# Designing a minibinder against an actinomycete oxidoreductase

The target was an NAD(P)H-dependent oxidoreductase from Actinomycetota.

Target sequence: MAVHTRDDHHRGVFTVCGSLGEISANRAALHVVHHTLAESAVPVVDDATLGVIPPLQPDLVDTPGDAVATFRRHIADASAVIIAAPEYAGSLAGSVKNALDWVVGSGELYEKPVGILSAGTSGGPFARQVLAQTLLWQGAHVVAQLGIPAPRTKSDASGAITDAATIEAIRAFVAAVLAATRLEPSARTLLSTQVAATVGASRSLTAPYPIEV

Starting minibinder: DIDKEELIEELKKKAKEIMKKYGGSEYGADTALQAILAEIAEAVVDSGKLSEKDVEELFKYAFEIRKEKKEKLES

In silico complex, binder last:
Amino acid sequence: MAVHTRDDHHRGVFTVCGSLGEISANRAALHVVHHTLAESAVPVVDDATLGVIPPLQPDLVDTPGDAVATFRRHIADASAVIIAAPEYAGSLAGSVKNALDWVVGSGELYEKPVGILSAGTSGGPFARQVLAQTLLWQGAHVVAQLGIPAPRTKSDASGAITDAATIEAIRAFVAAVLAATRLEPSARTLLSTQVAATVGASRSLTAPYPIEV
Amino acid sequence: DIDKEELIEELKKKAKEIMKKYGGSEYGADTALQAILAEIAEAVVDSGKLSEKDVEELFKYAFEIRKEKKEKLES
């Protein structure tokens, strides 16, 4: 059976920075993402809610308040999501994990193409692993991943990324996300399985059957 | 009307060329992989001839050549 092509209308990319500080390497990486998307005339909505999303309260999933409702709506409306997340204490930043917890039951990530990125001393390998694992369990398609190690050596005094190889890696990462939006969901599932494996993640660590979407 | 098997072989050849040309630096193997995946996605959309099994084979191939490239750089 031939793979069916996806509608190539773009509703834009929703970007999430997991670093809540004023200056961060992950924000700097997202600036390059935003510039790349603008060059391709792809609309961008950048998240402004992460710092005010409360801890998940399961009793409130249907009445979550404005920050969560806005976060969910931006995911639902986007053709793809890009998450730049720091690695704190050998794991995914808690703010990002908590925001994703609010989306488990509501389903906006189901079959959603997601690119994951982490900038930090070692390139956030454990943050990327946990993020990919979390996304796979919510039925998202992890379609590209990038670690940016030693980001201060790749930036100028203002914190802006200036290293040409790093900029090219981010541009290729964005291109991969955009290309994946053109694939049928079944083809994206195949892609996502391979991408997630590169960071040590799978929907089922030991299950013998494929991830269904 | 391009033969499906010929398209698959051309994509594999192009993947190797991209990896050889661009895969040699810190980000090079991953940058090259993402360019290769974009080429495969475009071919799937534009040709309409690749089955799910064909796509799976091409993705696995791309990830295998990325793995081989990274192993050479680490050795």

All structures and binding outcomes described here were computed, and none was measured.

## Round 1: Q34A, G48I and S51L

Gln34, in the binder's second helix, lay against the target's Ala172, Phe173 and Ala176, while binder loop residues Gly48 and Ser51 had no consistent target contact. Together, the mutations were predicted to be strongly deleterious, and the starting design remained the incumbent, the best so far.

The variant could not be placed reliably on the target. Trimming residue 34 may have removed useful packing, or losing a flexible glycine may have strained the loop, but these effects could not be separated.

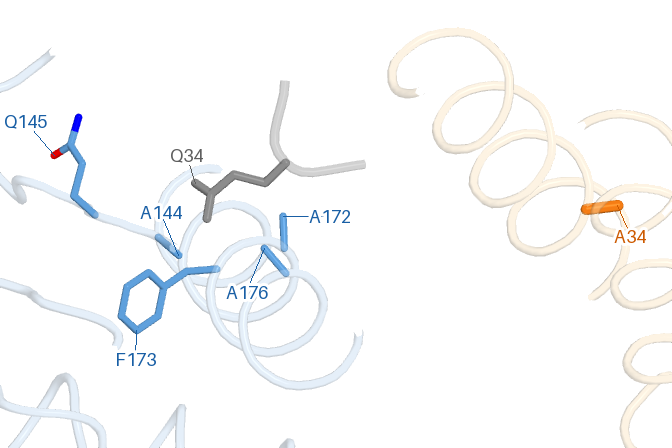
Q34A, with the variant laid onto the earlier pose near target Ala172, Phe173 and Ala176 (old side chain gray, new one orange, target residues blue). Here and below, any dashes link polar atoms that lie close in one sampled model; a bond that most other predictions lack is treated as absent in the text.

## Round 2: E52L

In the binder's third helix, Glu52 formed a hydrogen bond with target Ser186. Leucine here was predicted to be beneficial, and the variant became the incumbent.

Leu52 rested against the target's Ser186, Ala187 and Leu190. Covering this largely nonpolar helical patch was probably worth more than an exposed hydrogen bond, for which water competes.

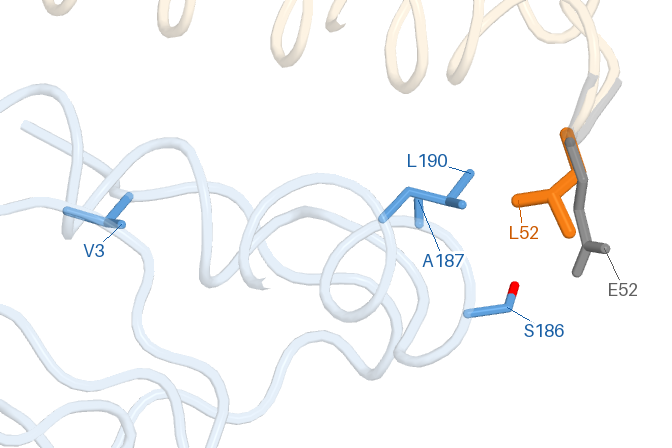
E52L beside target Ser186, Ala187 and Leu190.

## Round 3: E42Q, F63Y and R66K

Binder Glu42, in the second helix, grazed target Arg182. In the third helix, Phe63 covered the target's Leu191, Gln194, Val195 and Thr198, and Arg66 also met Thr198. The combination was predicted to be very harmful and was discarded.

Gln42 hydrogen-bonded to Arg182, but Tyr63 kept only Thr198, and Lys66 hardly reached it. Lost packing along the third helix was a plausible cause, though no single mutation could be blamed.

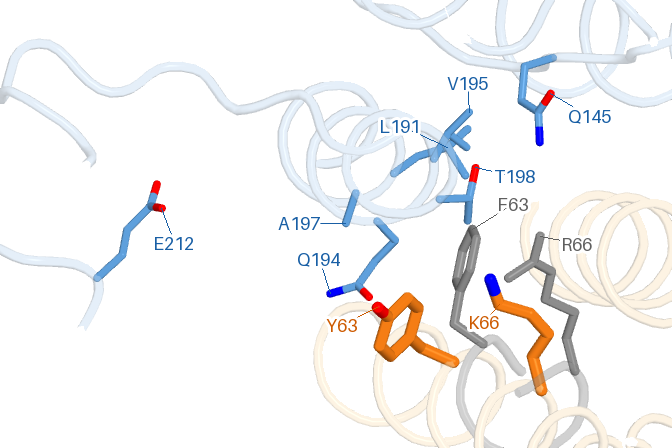
F63Y and R66K near target Leu191, Gln194, Val195 and Thr198.

## Round 4: E42V

Binder Glu42, with its marginal contact to target Arg182, was next changed alone. The prediction was neutral, so the incumbent stayed.

Val42 was just as peripheral, suggesting that the charge here contributed little. Elsewhere, binder Tyr27 lost a hydrogen bond to target Thr166 at no evident cost.

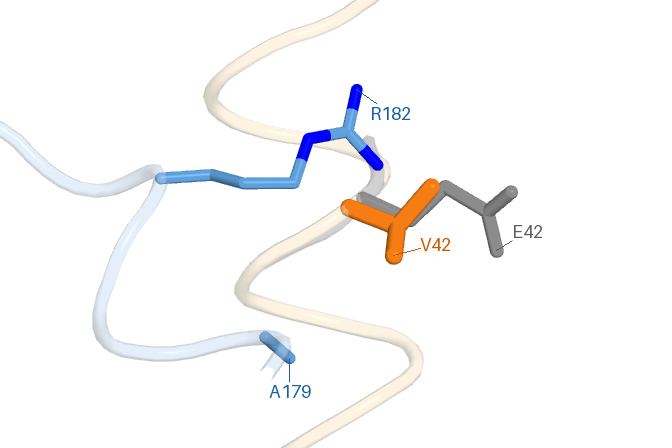
E42V near target Ala179 and Arg182.

## Round 5: Q34N

In the incumbent, binder Gln34 hydrogen-bonded to the backbone of target Gln145, on a strand, and touched Ala172, Phe173 and Ala176 on a helix. Shortening it by one methylene was predicted to be helpful, and Q34N joined E52L in a new incumbent.

Asn34 kept the helical contacts, though the hydrogen bond was absent from this model. New contacts appeared around it: binder Thr31 met target Ala169, binder Ala38 met target Ala175, and binder Tyr22 hydrogen-bonded to target Glu168. The shorter amide may have let the helices settle together more favorably, although size alone need not have been the reason.

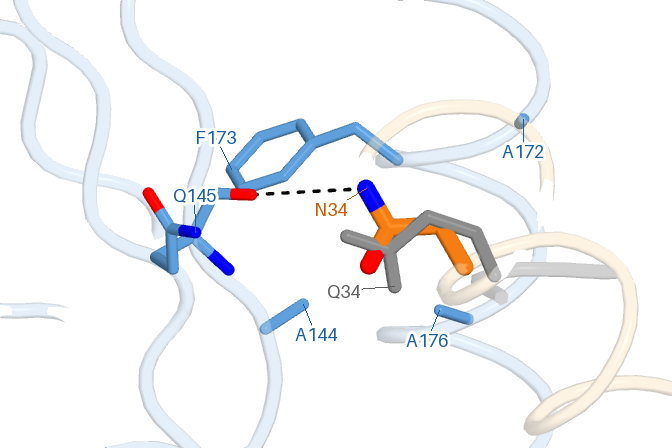
Q34N among target Gln145, Ala172, Phe173 and Ala176.

## Round 6: T31L

Thr31, a turn earlier on the binder's second helix, touched target Glu168 and Ala169. Leucine was predicted to make no real difference and was not kept.

Leu31 additionally reached target Ala172, but the hydrogen bond from binder Tyr22 to Glu168 disappeared. Small gains and losses may have cancelled.

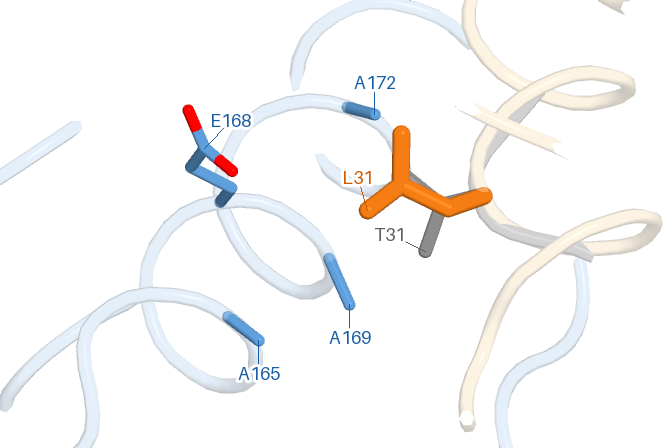
T31L beside target Glu168, Ala169 and Ala172.

## Round 7: A35Q

Binder Ala35, also in the second helix, only brushed target Ala172. This mutation was predicted to be harmless but unhelpful, leaving the incumbent in place.

Despite its length, Gln35 engaged Ala172 no better, and the binder's Tyr22 hydrogen bond was again lost. The uncharged amide apparently found no useful partner.

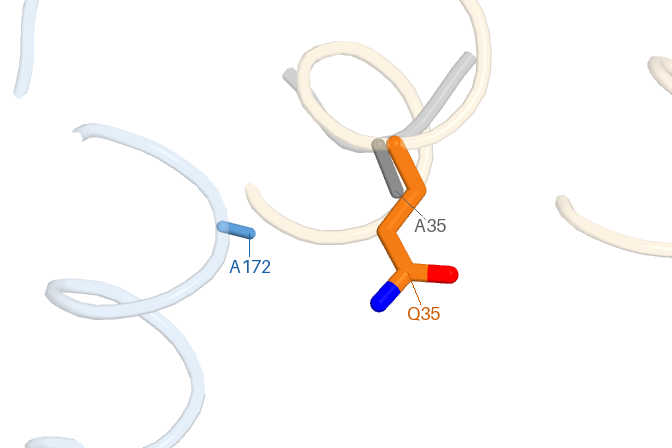
A35Q next to target Ala172.

## Round 8: L52F

Binder Leu52 covered target Ser186, Ala187 and Leu190. An aromatic replacement was predicted to be neutral, and leucine stayed.

Phe52 held Ser186 and Leu190 but not Ala187. The patch seemed to reward nonpolar cover without gaining anything from extra bulk.

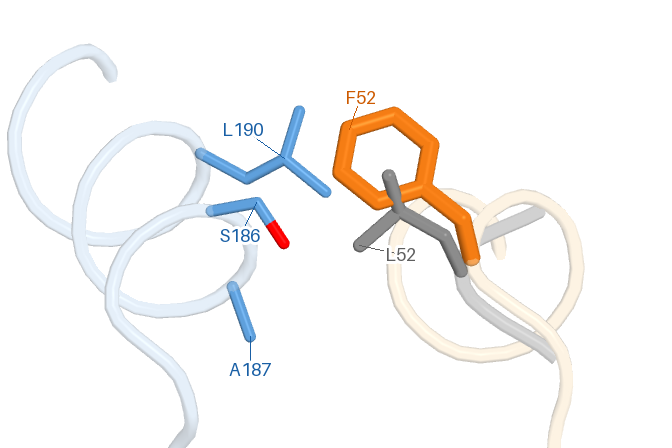
L52F against target Ser186, Ala187 and Leu190.

## Round 9: E26V

Early in the binder's second helix, Glu26 touched target Pro149 and formed a salt bridge with Lys154. Valine left predicted binding essentially unchanged and was not adopted.

Val26 could form no salt bridge and scarcely reached Pro149. The ion pair was therefore probably dispensable, as exposed ones often are, since water solvates both charges well.

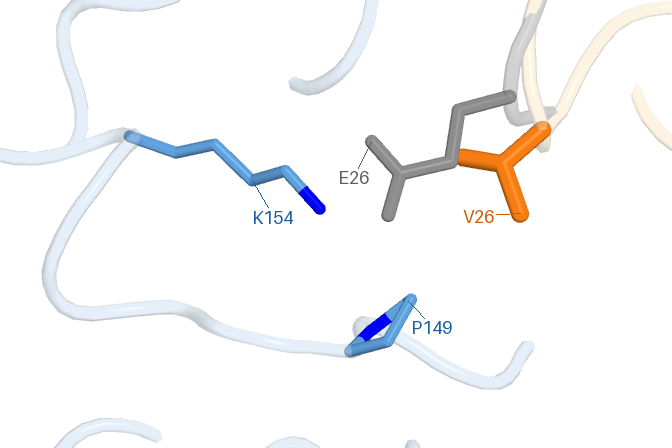
E26V near target Pro149 and Lys154.

## Round 10: E42L

Binder Glu42 made only glancing contact with target Ala179 and Arg182. Substituting leucine was predicted to be neutral, and the incumbent held.

Leu42 made firmer contact with both, while binder Tyr27 slipped away from target Lys154. Together with the valine result, this suggested a rim position where nonpolar side chains earned little.

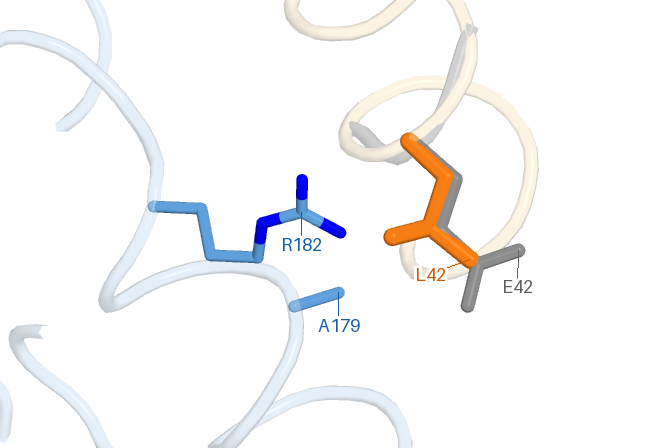
E42L beside target Ala179 and Arg182.

## Round 11: A41D

Ala41, in the binder's second helix, sat against target Ala179 and the loop residue Leu183. Aspartate was predicted to be harmless, though with no gain to justify keeping it.

Asp41 retained both contacts, and binder Val45 also reached Leu183. A carboxylate beside nonpolar groups usually pays a desolvation penalty, and the contacts did not explain this tolerance.

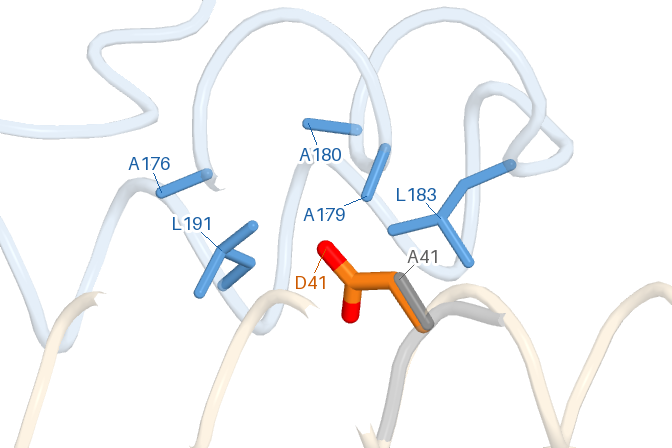
A41D near target Ala179, Leu183 and Leu191.

## Round 12: Y27L, A35K and V45A

These mutations all lay along the binder's second helix. Tyr27 touched the target's Ile148, Pro149, Lys154, Ala165, Thr166 and Ala169, hydrogen-bonding to Lys154 and Thr166. Ala35 skimmed target Ala172, and Val45 leaned on target Arg182. The set was predicted to be beneficial, and all three mutations entered the new incumbent.

Leu27 kept only Thr166 and Ala169, and Ala45 still met Arg182. Lys35 lay along Glu168 and Ala172 and formed a salt bridge with Glu168. Elsewhere, binder Glu42 gained target Ala179 and binder Phe59 gained target Leu183, while the Tyr22 hydrogen bond and Glu26 salt bridge were lost.

Lysine offered both a nonpolar stem and a complementary charge, which might explain the contrast with glutamine in round 7. However, the credit belonged to the set, since none of these mutations was tested alone.

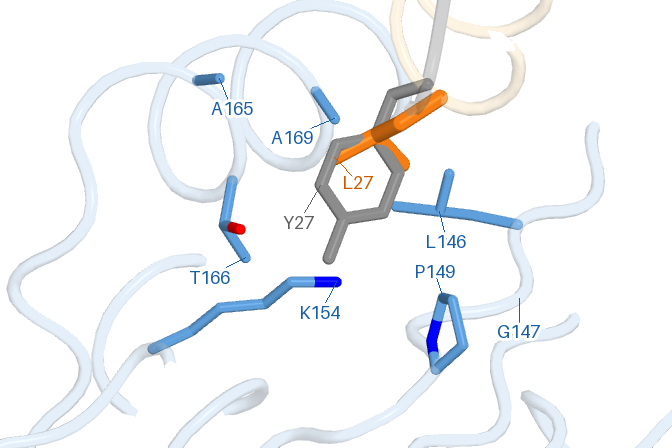
Y27L near target Pro149, Lys154, Ala165, Thr166 and Ala169.

## Round 13: A38K, L52Y and F59W

Binder Ala38 touched target Ala175. On the binder's third helix, Leu52 covered target Ser186, Ala187 and Leu190, and Phe59 met target Leu183, Leu190 and Leu191. The predicted net effect was neutral, so none was carried forward.

Lys38 extended to target Ala179, and Tyr52 gave up Ala187. Trp59 kept the leucine contacts and added a hydrogen bond to the Ala187 backbone. There seemed to be room for larger side chains, but no overall reward.

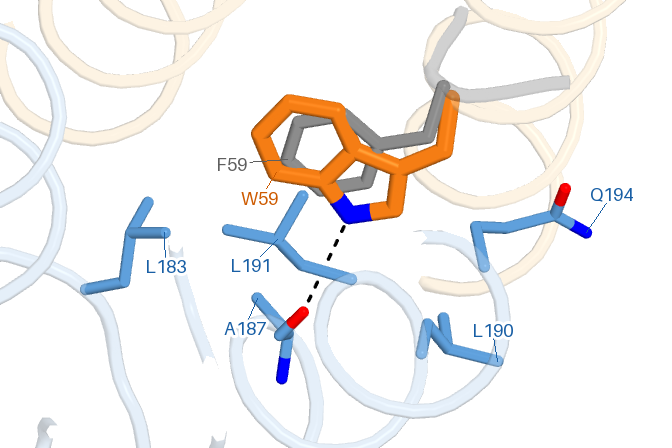
F59W among target Leu183, Ala187, Leu190 and Leu191.

## Round 14: K35V, A38L and K60E

Binder Lys35 paired with target Glu168 and touched Ala172, binder Ala38 met target Ala175, and Lys60, on the binder's third helix, grazed target Gln194. This variant was predicted to be severely deleterious and was rejected.

The binder shifted on the target. Val35 and Glu60 made no lasting contact, while Leu38 lay among target Ala176, Ala179, Ala180 and Leu191. Binder Asn34 lost target Ala172 and Phe173. Leucine may have drawn the helix out of register as the salt bridge vanished, though the causes remained entangled. Bulk alone was an unlikely explanation, because Lys38 had been accommodated.

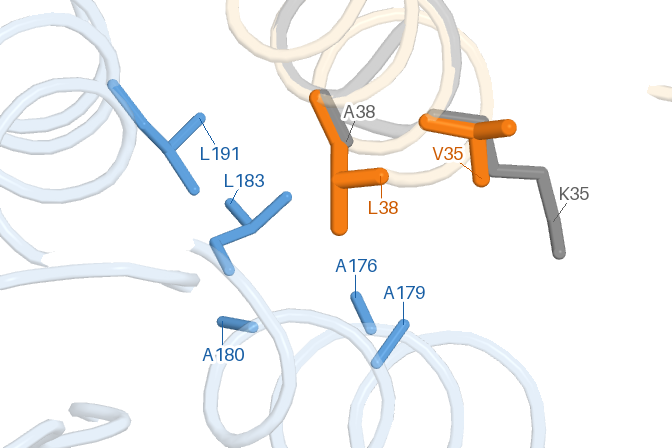
A38L and K35V, with the old binder laid onto the new pose, near target Ala176, Ala179, Ala180 and Leu191.

## Round 15: L37Y, A38R and F59L

On the binder's second helix, Leu37 contacted target Leu191 and Ala38 contacted target Ala175. Binder Phe59 lay against the target's Leu183, Leu190 and Leu191. Jointly, the mutations were predicted to be neutral, and the incumbent stood.

Tyr37 added target Val195, and Arg38 added target Ala179. Leu59 lost Leu183, and binder Phe63 moved from target Gln194 and Val195 toward Ala197. Packing appeared to have been redistributed without improving. Like lysine, arginine at 38 may have fitted because its flexible chain could point its charge toward water.

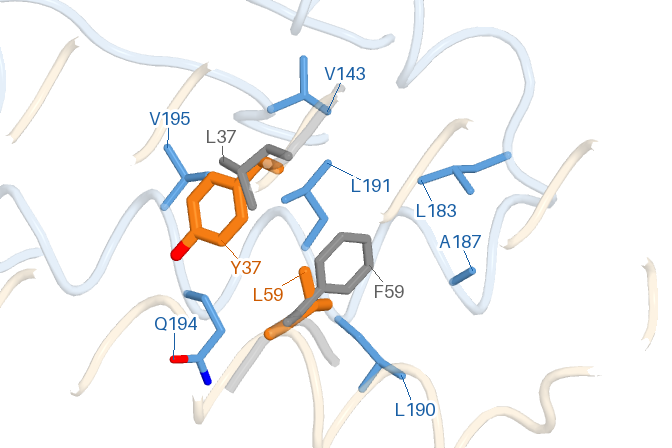
F59L and L37Y near target Leu183, Leu190, Leu191 and Val195.

## Round 16: E56M

Glu56, in the binder's third helix, rested on target Leu190. Methionine was predicted to be neither helpful nor harmful, so glutamate remained.

Met56 made only slight contact with Leu190, and binder Phe59 lost target Leu183. Glutamate's methylene groups probably already supplied what packing this position could offer.

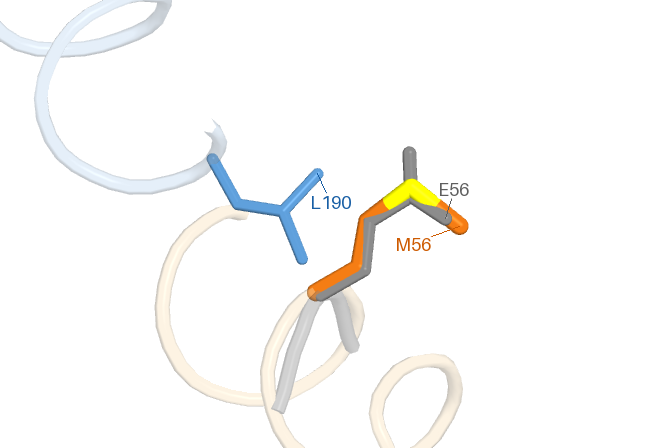
E56M beside target Leu190.

## Round 17: D30H

Asp30, in the binder's second helix, lay just within reach of target Gln145. The change to histidine was predicted to be neutral and was not retained.

His30 touched target Gln145 and Leu146 and hydrogen-bonded to the Gln145 backbone. Meanwhile binder Asn34, which bonded to that backbone in the incumbent, ceased to do so. One hydrogen bond had apparently been traded for another.

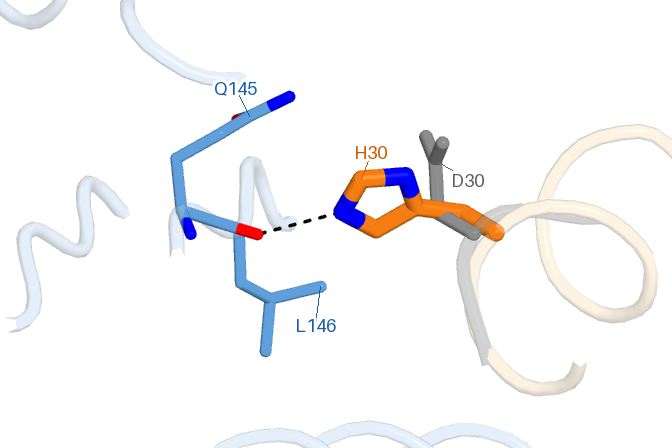
D30H next to target Gln145 and Leu146.

## Round 18: N34F, F59Y and F63I

Binder Asn34 bonded to the target's Gln145 backbone and touched Ala172, Phe173 and Ala176. Binder Phe59 met target Leu183, Leu190 and Leu191, while binder Phe63 covered target Gln194, Val195 and Thr198. The prediction for the trio was neutral, and the incumbent was unchanged.

Phe34 lost the hydrogen bond but kept the helical contacts and spread over the target strand from Ala144 to Leu146. Tyr59 touched only Leu191 and Gln194, and Ile63 lost Val195. Binder residues 27, 31 and 35 also shed contacts. Position 34 could thus hold a large ring, whose extra packing may have been offset elsewhere.

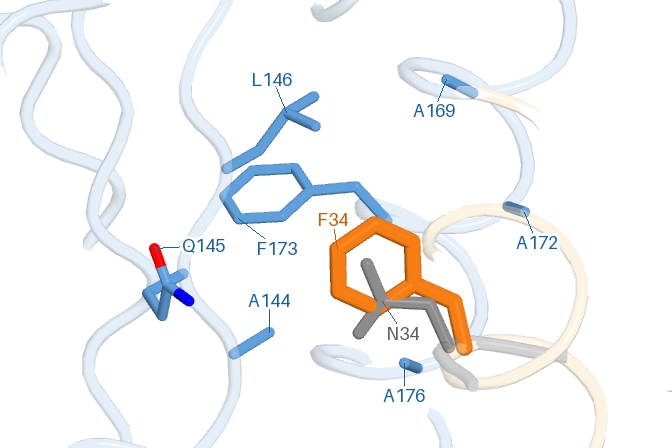
N34F among target Ala144, Gln145, Leu146, Ala172, Phe173 and Ala176.

## The final design

The best design came from round 12 and carried Y27L, Q34N, A35K, V45A and E52L. It was predicted to be far better than the start, with a confidently modelled interface.

Final sequence: DIDKEELIEELKKKAKEIMKKYGGSELGADTALNKILAEIAEAVADSGKLSLKDVEELFKYAFEIRKEKKEKLES

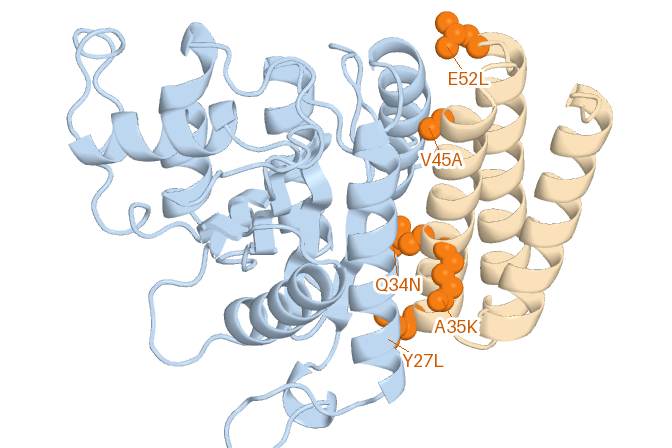
The final complex, with the target pale blue, the binder pale orange and the side chains that differ from the start as orange spheres.

## What this target wants from a binder

The predictions favored two binder helices covering the target's alanine- and leucine-rich surface between Thr166 and Thr198. The clearest preferences, each isolated by a single mutation, were at binder positions 52 and 34. At 52, a nonpolar side chain over target Ser186 and Leu190 was favored, with leucine sufficient. At 34, asparagine was preferred to glutamine against target Ala172, Phe173 and Ala176.

Leu27, Lys35 and Ala45 were favored as a group, with the lysine pairing with target Glu168. Binder Leu37, Phe59 and Phe63 supplied nonpolar cover for target Leu183, Leu190, Leu191 and Val195, although some other hydrophobic or aromatic residues were tolerated in combination. Binder Val44 against target Leu183 and the salt bridge from binder Asp46 to target Arg182 were present in both the starting and final designs but were never tested.

The single mutations tried at binder positions 26, 30, 31, 41, 42 and 56 brought no predicted gain, even when they added contacts. The predictions argued against three combinations: Ala34 with bulky hydrophobic residues in the binder's loop, Tyr63 with Lys66 and Gln42, and Leu38 with Val35 and Glu60. Each accompanied a lost pose, thinner packing or a shifted binder, so the favored designs kept both helices seated on this surface.